# Shaping a nanobody against a bacterial Se/S carrier-like domain

The starting design was a nanobody (VHH) of 123 residues, facing a bacterial putative Se/S carrier protein-like domain-containing protein. The structures and binding outcomes here were all computed, not measured.

The target: MNDVILFYSTNVALKMEKLVKAGGITAKLIPAPRHLSSDCTFALRFDRRRRAAVERILHNNEIEHAGIHPLDRF

The starting nanobody: QVQLVESGGGLVQAGGSLRLSCAASGRTIINYDIAWFRQAPGKEREFVAAVNWNGGTYYADSVKGRFTISRDNAKNTVFLQMNSLKPEDTAVYYCAAIGNRASGENRGGLSYWGQGTQVTVSS

Here is the predicted structure of the unmutated complex.
Amino acid sequence: MNDVILFYSTNVALKMEKLVKAGGITAKLIPAPRHLSSDCTFALRFDRRRRAAVERILHNNEIEHAGIHPLDRF
Amino acid sequence: QVQLVESGGGLVQAGGSLRLSCAASGRTIINYDIAWFRQAPGKEREFVAAVNWNGGTYYADSVKGRFTISRDNAKNTVFLQMNSLKPEDTAVYYCAAIGNRASGENRGGLSYWGQGTQVTVSS
């Protein structure tokens, strides 16, 4: 079960990827799924069971993002 | 609309080098972030490297120190210099042009993808 965080810019997505990896969270940078948003560049995919930890990292580091969405695998 | 064509792939021995090109047409890429992704057989597409509109560069840990991304806005082209190639670098390499709000790009920020170029690294 995966969730994705959507980002408006590449540098913010990469910053968040580094932060979650430093927190011991497995995550993968993917292109933003187009049907979730036309405004976003990248998404960071992570295990939904780690969502609370991911949300704390977003909040504590004031990371701008366009929301967190469930993702079905393709 | 942006059309992207990758080239420069091929077969190379481990330790060798290749230079990939991503040539864009239809629109200038000056306001786009450009990224390389790769997909090996049976694996998901994974991030390799990116260069943002203002020249900042970013790399996946697996390629840092070996790969160099660069952009030439006058030629509307992005390059990926791949050195010290390993068999695990074998994949189809895709370039993508991605809108970036910080560059003043239209918030309709559509991603554009090339069709890919095969890189095969033999041991």

Numbering runs sequentially along each chain, not by an antibody scheme. The nanobody leaned heavily on its framework: F37, F47 and W113 covered a hydrophobic patch formed by target L14, L29, I30, P31 and F42, and E44 made a salt bridge with target R45. Among the loops, D33 hydrogen-bonded to target T10, Y58 lay against target N11 and L14, I98 against target T41 and F42, and R101 against target Y8.

## Trial 1

We began with D33->E/G99->R/N100->S/L110->I. D33, in CDR1, bonded to target T10, while the CDR3 residues made only glancing contacts, L110 with target R34 and S38.

Predicted binding was stronger, and this became the running best. The pose shifted: E33 kept the hydrogen bond, I110 settled against target P31 and T41, and R99 and S100 held no steady contact. Isoleucine against proline's nonpolar ring may have helped, though no substitution was isolated.

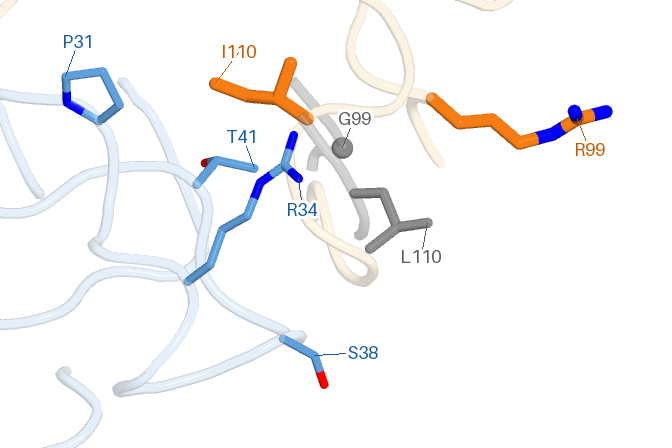
L110->I and G99->R near target P31, R34, S38 and T41, with old side chains gray, new ones orange and target residues blue. In every panel, a dashed line is a polar contact in that particular model; a bond that most other predictions lack is treated as absent in the text.

## Trial 2

Next came Y58->L/Y59->W/G104->L/N106->I. In CDR2, Y58 rested on target T10, N11 and L14, and Y59 grazed L14. The CDR3 pair brushed the region around target S9.

Predicted binding was much weaker, and no reliable pose emerged. Losing the tyrosine ring at 58 was one possible cause among several.

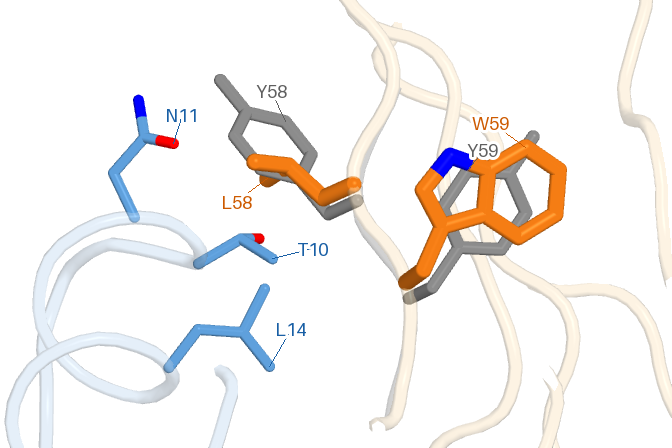
Y58->L and Y59->W beside target T10, N11 and L14.

## Trial 3

In W53->R/S103->D/G108->P, neither W53 in CDR2 nor S103 in CDR3 had a steady partner, and G108 lightly touched target S38 and D39.

The prediction was for weaker binding, with the nanobody's placement uncertain. Proline restricts the backbone far more than glycine does, so it may have disturbed CDR3.

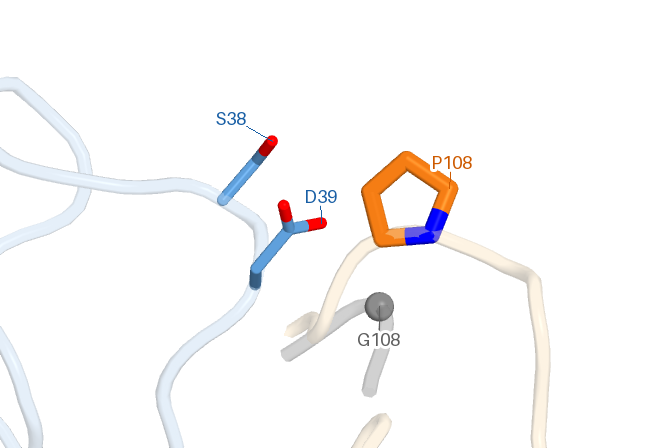
G108->P near target S38 and D39.

## Trial 4

E33->Y/Y58->L/G108->L/G109->Y changed all three loops. E33 bonded to target T10, Y58 covered target T10, N11 and L14, G108 skimmed target S38 and D39, and G109 shared a backbone hydrogen bond with S38.

This variant was predicted to bind far more weakly and could not be placed dependably. Bulky side chains may not have fitted where the glycines approached the target loop.

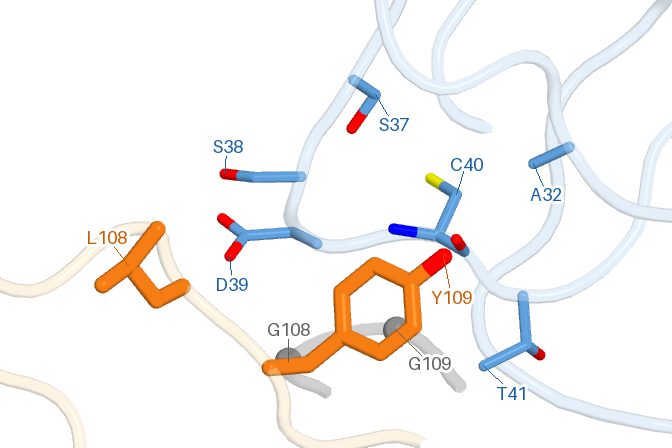
G109->Y and G108->L, overlaid on the earlier design's pose, near target S38, D39, C40 and T41.

## Trial 5

We then had A50->N/G104->L/R107->Y/G109->N. A50, in CDR2, just reached target T10, and G104 grazed target S9. R107 leaned on target Y8, and G109 made its backbone bond to target S38.

Binding was much weaker in the prediction, which gave no trustworthy pose. Replacing two glycines might have cost CDR3 its shape, but no contacts were available to check that.

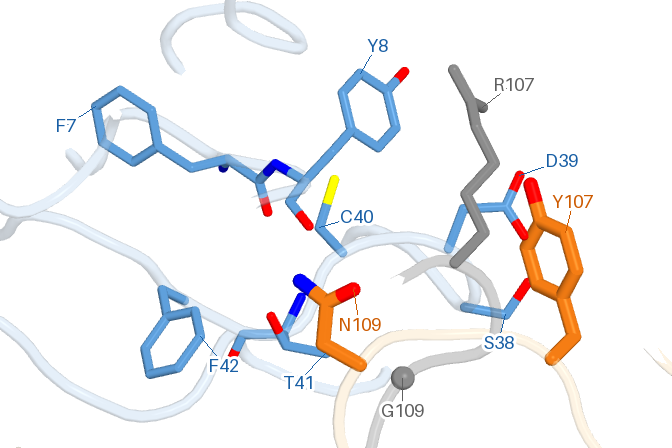
G109->N and R107->Y, overlaid on the earlier design's pose, near target Y8, S38 and D39.

## Trial 6

E33->D/Y58->D/I98->L addressed the residues around target T10. E33 bonded to it, Y58 spanned it along with target N11 and L14, and I98 in CDR3 sat on target T41 and F42.

Weaker binding was predicted, and the pose was unresolved. Aspartate at 58 would have set a charge beside the target's leucine, a plausible penalty.

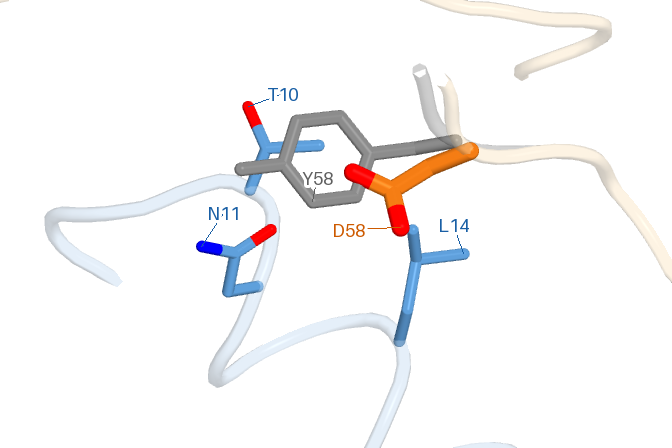
Y58->D beside target T10, N11 and L14.

## Trial 7

S103->D/G108->P repeated trial 3 without the change at 53. S103 had no lasting contact, and G108 brushed target S38 and D39.

Predicted binding was again weaker, so R53 was not needed for a loss. D103 found no partner, P108 only skimmed target Y8 and S38 through T41, and neighboring G109 lost its backbone bond to target S38. That fitted the idea of proline reshaping the loop, without clearing the aspartate.

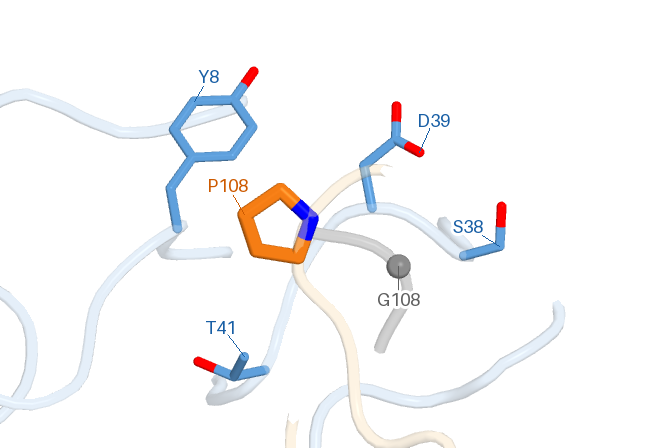
G108->P near target Y8, S38, D39 and T41.

## Trial 8

With Y58->W/R107->E/G109->N, the residues replaced were the tyrosine on target T10, N11 and L14, the arginine on target Y8, and the glycine bonded to target S38.

The result was far weaker predicted binding, with no credible pose. Tryptophan may have been too large, or the charge reversal may have been unwelcome near target D39.

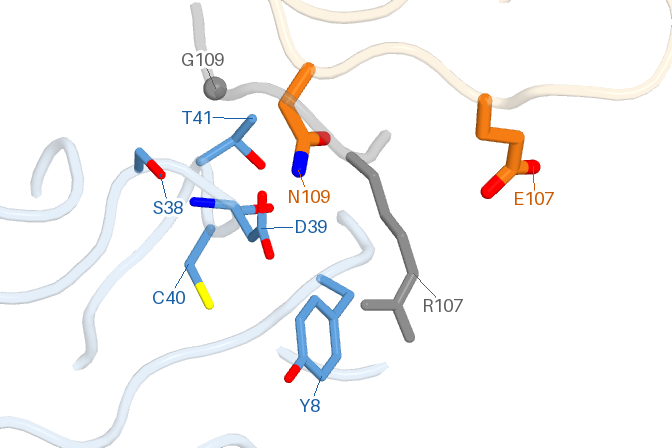
G109->N and R107->E, overlaid on the earlier design's pose, near target Y8, S38 and D39.

## Trial 9

The next set was A50->L/W53->R/R101->K. A50 made slight contact with target T10, while W53 and R101 had no steady partners.

Predicted binding was much stronger, giving a new running best. L50 reached target T10 and F42, whereas R53 and K101 stayed unengaged. Binder D61 gained a salt bridge with target K21 and F37 regained target I30, while Y58 let go of target T10 and N11. Leucine plausibly filled space that alanine had left open, although the three substitutions shared the credit.

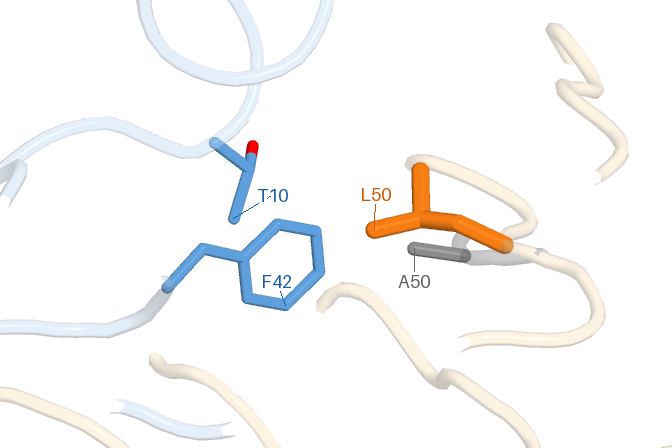
A50->L beside target T10 and F42.

## Trial 10

I98->N/R107->H/G108->V/G109->E lay wholly in CDR3. I98 now rested on target T10 and F42, and R107 on target Y8. G108 grazed target S38 and D39, and G109's backbone bond now went to D39.

Far weaker binding was predicted, without a settled pose. Polar asparagine would have been a poor replacement for isoleucine against the target's phenylalanine, and both glycines were gone too.

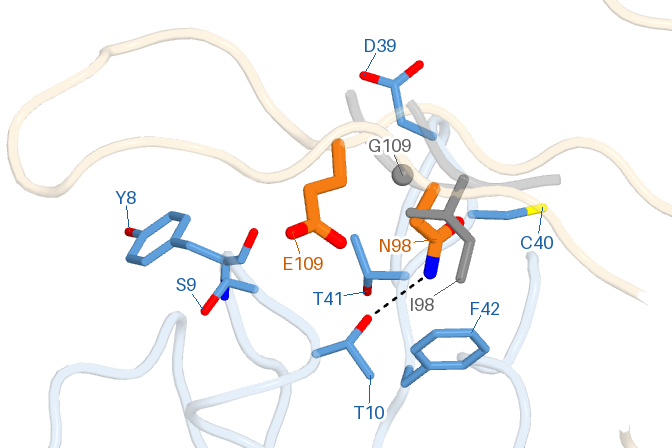
I98->N and G109->E near target T10, D39, T41 and F42.

## Trial 11

For E33->N/G108->R/G109->E, the starting contacts were E33 bonded to and pressed against target T10, G108 skimming target S38 and D39, and G109 bonded to the backbone of D39.

Predicted binding came out weaker. Yet R108 formed a salt bridge with target D39, and E109 kept the backbone bond while hydrogen-bonding to target T10 and T41. N33 scarcely reached T10, binder L50 and I98 lost it, and F37 lost target I30. The new polar contacts apparently did not repay those losses.

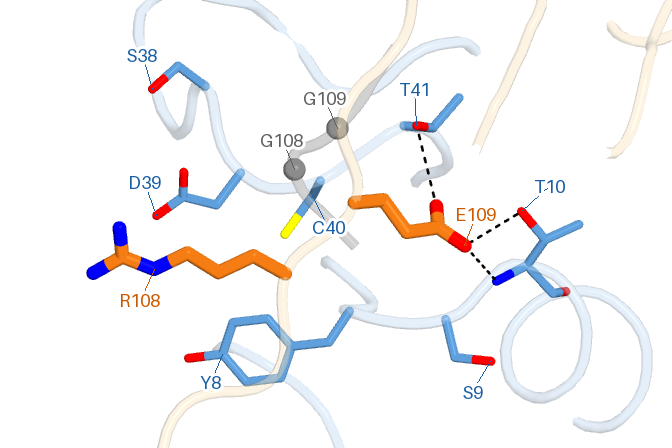
G109->E and G108->R near target Y8, T10, D39 and T41.

## Trial 12

Y58->I/I98->H/G108->H/G109->L replaced the tyrosine on target L14, the isoleucine on target T10 and F42, and the glycines beside target S38 and D39.

The model predicted much weaker binding and left the pose in doubt. Disrupted hydrophobic contacts or a crowded CDR3 could each have contributed.

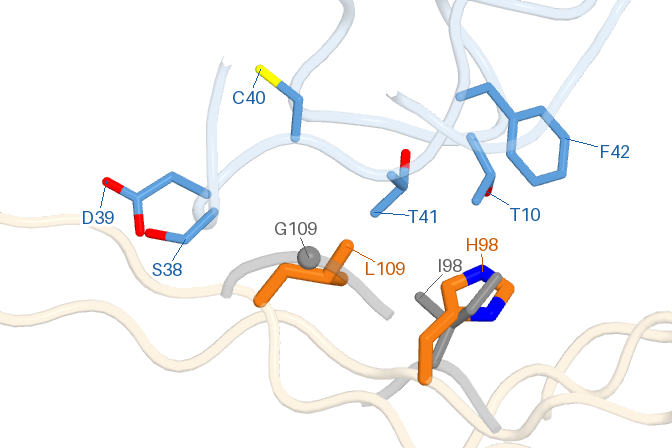
G109->L and I98->H, overlaid on the earlier design's pose, near target T10, D39 and F42.

## Trial 13

In I30->S/Y58->H, binder I30 in CDR1 had no steady contact, and Y58 lay on target L14.

Binding was predicted to be stronger, and the pair was carried into the running best. H58 stayed on L14, and S30 was unengaged. I98 gained target T41, but L50 loosened from target T10, R107 left target Y8, and G109 lost its backbone bond. These contacts did not readily explain the gain, though a compact ring may have suited position 58.

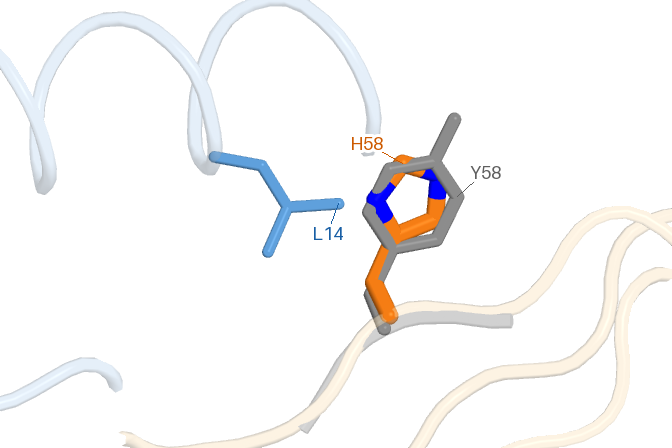
Y58->H beside target L14.

## Trial 14

N31->T/G108->P paired a CDR1 residue that had no steady partner with the glycine that brushed target S38 through T41.

Here predicted binding was far weaker. T31 remained unengaged, P108 pressed on target D39, and binder L50 and S100 gained contacts with target T10, but I110 came off target P31. Once more, proline may have pulled CDR3 out of its preferred shape.

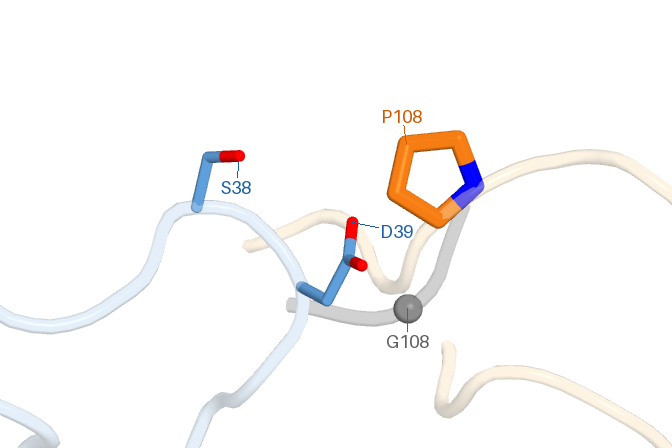
G108->P near target S38 and D39.

## Trial 15

We moved on to E33->L/L50->I/I98->V/G109->L. E33 bonded to target T10, L50 grazed target T10 and L14, I98 sat on target T10, T41 and F42, and G109 skimmed target D39 through T41.

Much weaker binding was expected, and no dependable pose was found. Leucine could not supply glutamate's hydrogen bond, and the shorter valine may have covered target F42 less well.

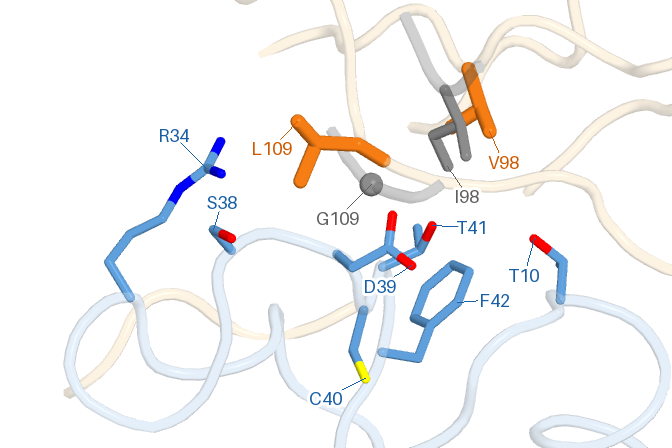
G109->L and I98->V near target T10, D39, T41 and F42.

## Trial 16

E33->S/G108->D changed the glutamate holding target T10 and the glycine lightly touching target S38 through T41.

The variant's predicted binding was weaker. S33 lost T10, while D108 hydrogen-bonded to target Y8, T10 and T41, and R107 bridged to target E64. Meanwhile binder F37, F47 and I98 lost target I30, L14 and T10, respectively. As in trial 11, polar gains seemed to come at the expense of hydrophobic fit.

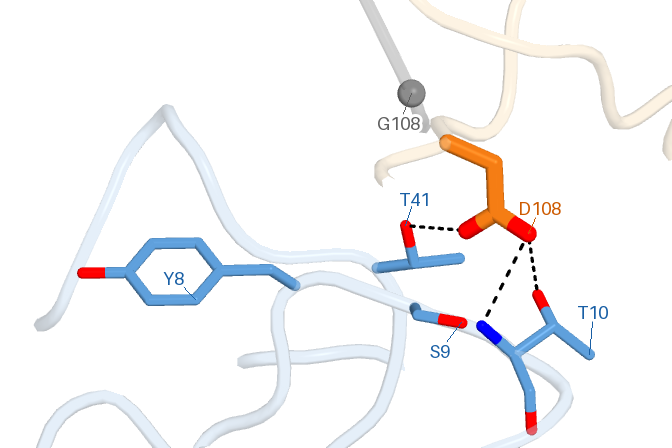
G108->D, with the old binder overlaid on the new pose, near target Y8, S9, T10 and T41.

## Trial 17

In L50->F/R107->S, L50 had only glancing contact with target T10 and L14, and R107 lay against target D39.

Predicted binding was far weaker. F50 pressed on T10 and L14, but binder F47 lost L14 and E33 no longer nestled against T10. S107 merely brushed target Y8 and T41. The large ring may have crowded its neighbors, and losing the arginine beside an aspartate may also have mattered.

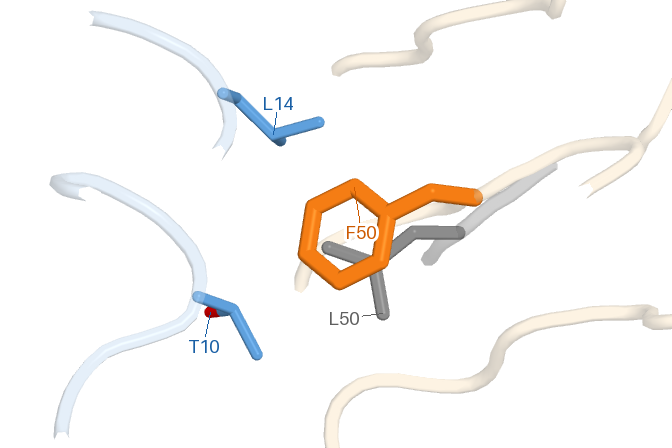
L50->F beside target T10 and L14.

## What this target wants

The best design overall came from trial 13. It carried the substitutions of trials 1, 9 and 13, had a confidently modelled interface, and was predicted to bind much more strongly than the start.

Its sequence: QVQLVESGGGLVQAGGSLRLSCAASGRTISNYEIAWFRQAPGKEREFVALVNRNGGTHYADSVKGRFTISRDNAKNTVFLQMNSLKPEDTAVYYCAAIRSKASGENRGGISYWGQGTQVTVSS

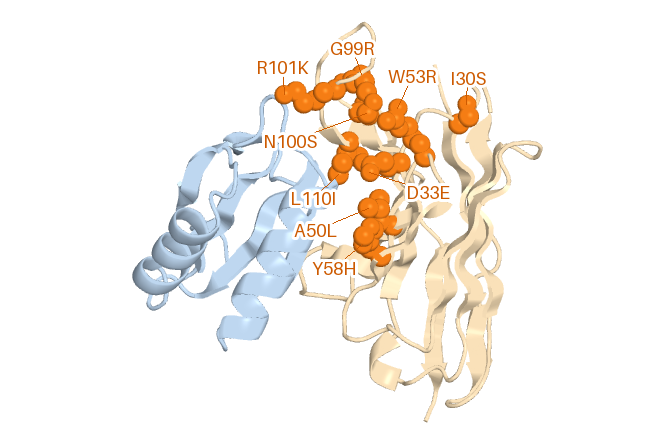
The whole final complex, with the target pale blue, the binder pale orange and side chains that differ from the start as orange spheres.

The predictions favored a hydrophobic center, with binder F37, F47, I98, I110 and W113 covering target L14, L29, I30, P31 and F42, and F47 also bonding to the backbone of L29. Around it, binder E44, E46 and D61 paired with target R45, K28 and K21. These framework positions were never varied, so their support came from contacts alone.

In the loops, the predictions favored glutamate at 33 to hydrogen-bond with target T10, a medium aliphatic leucine at 50, a compact histidine ring at 58 against target L14, isoleucine at 98, and arginine at 107 beside target D39. Because substitutions always came in groups, each preference remained an inference.

The clearest thing to avoid was replacing binder G108 or G109. Every variant that did so had weaker predicted binding, even those that added hydrogen bonds or salt bridges. The predictions favored keeping that stretch of CDR3 small and flexible, with the hydrophobic contacts intact.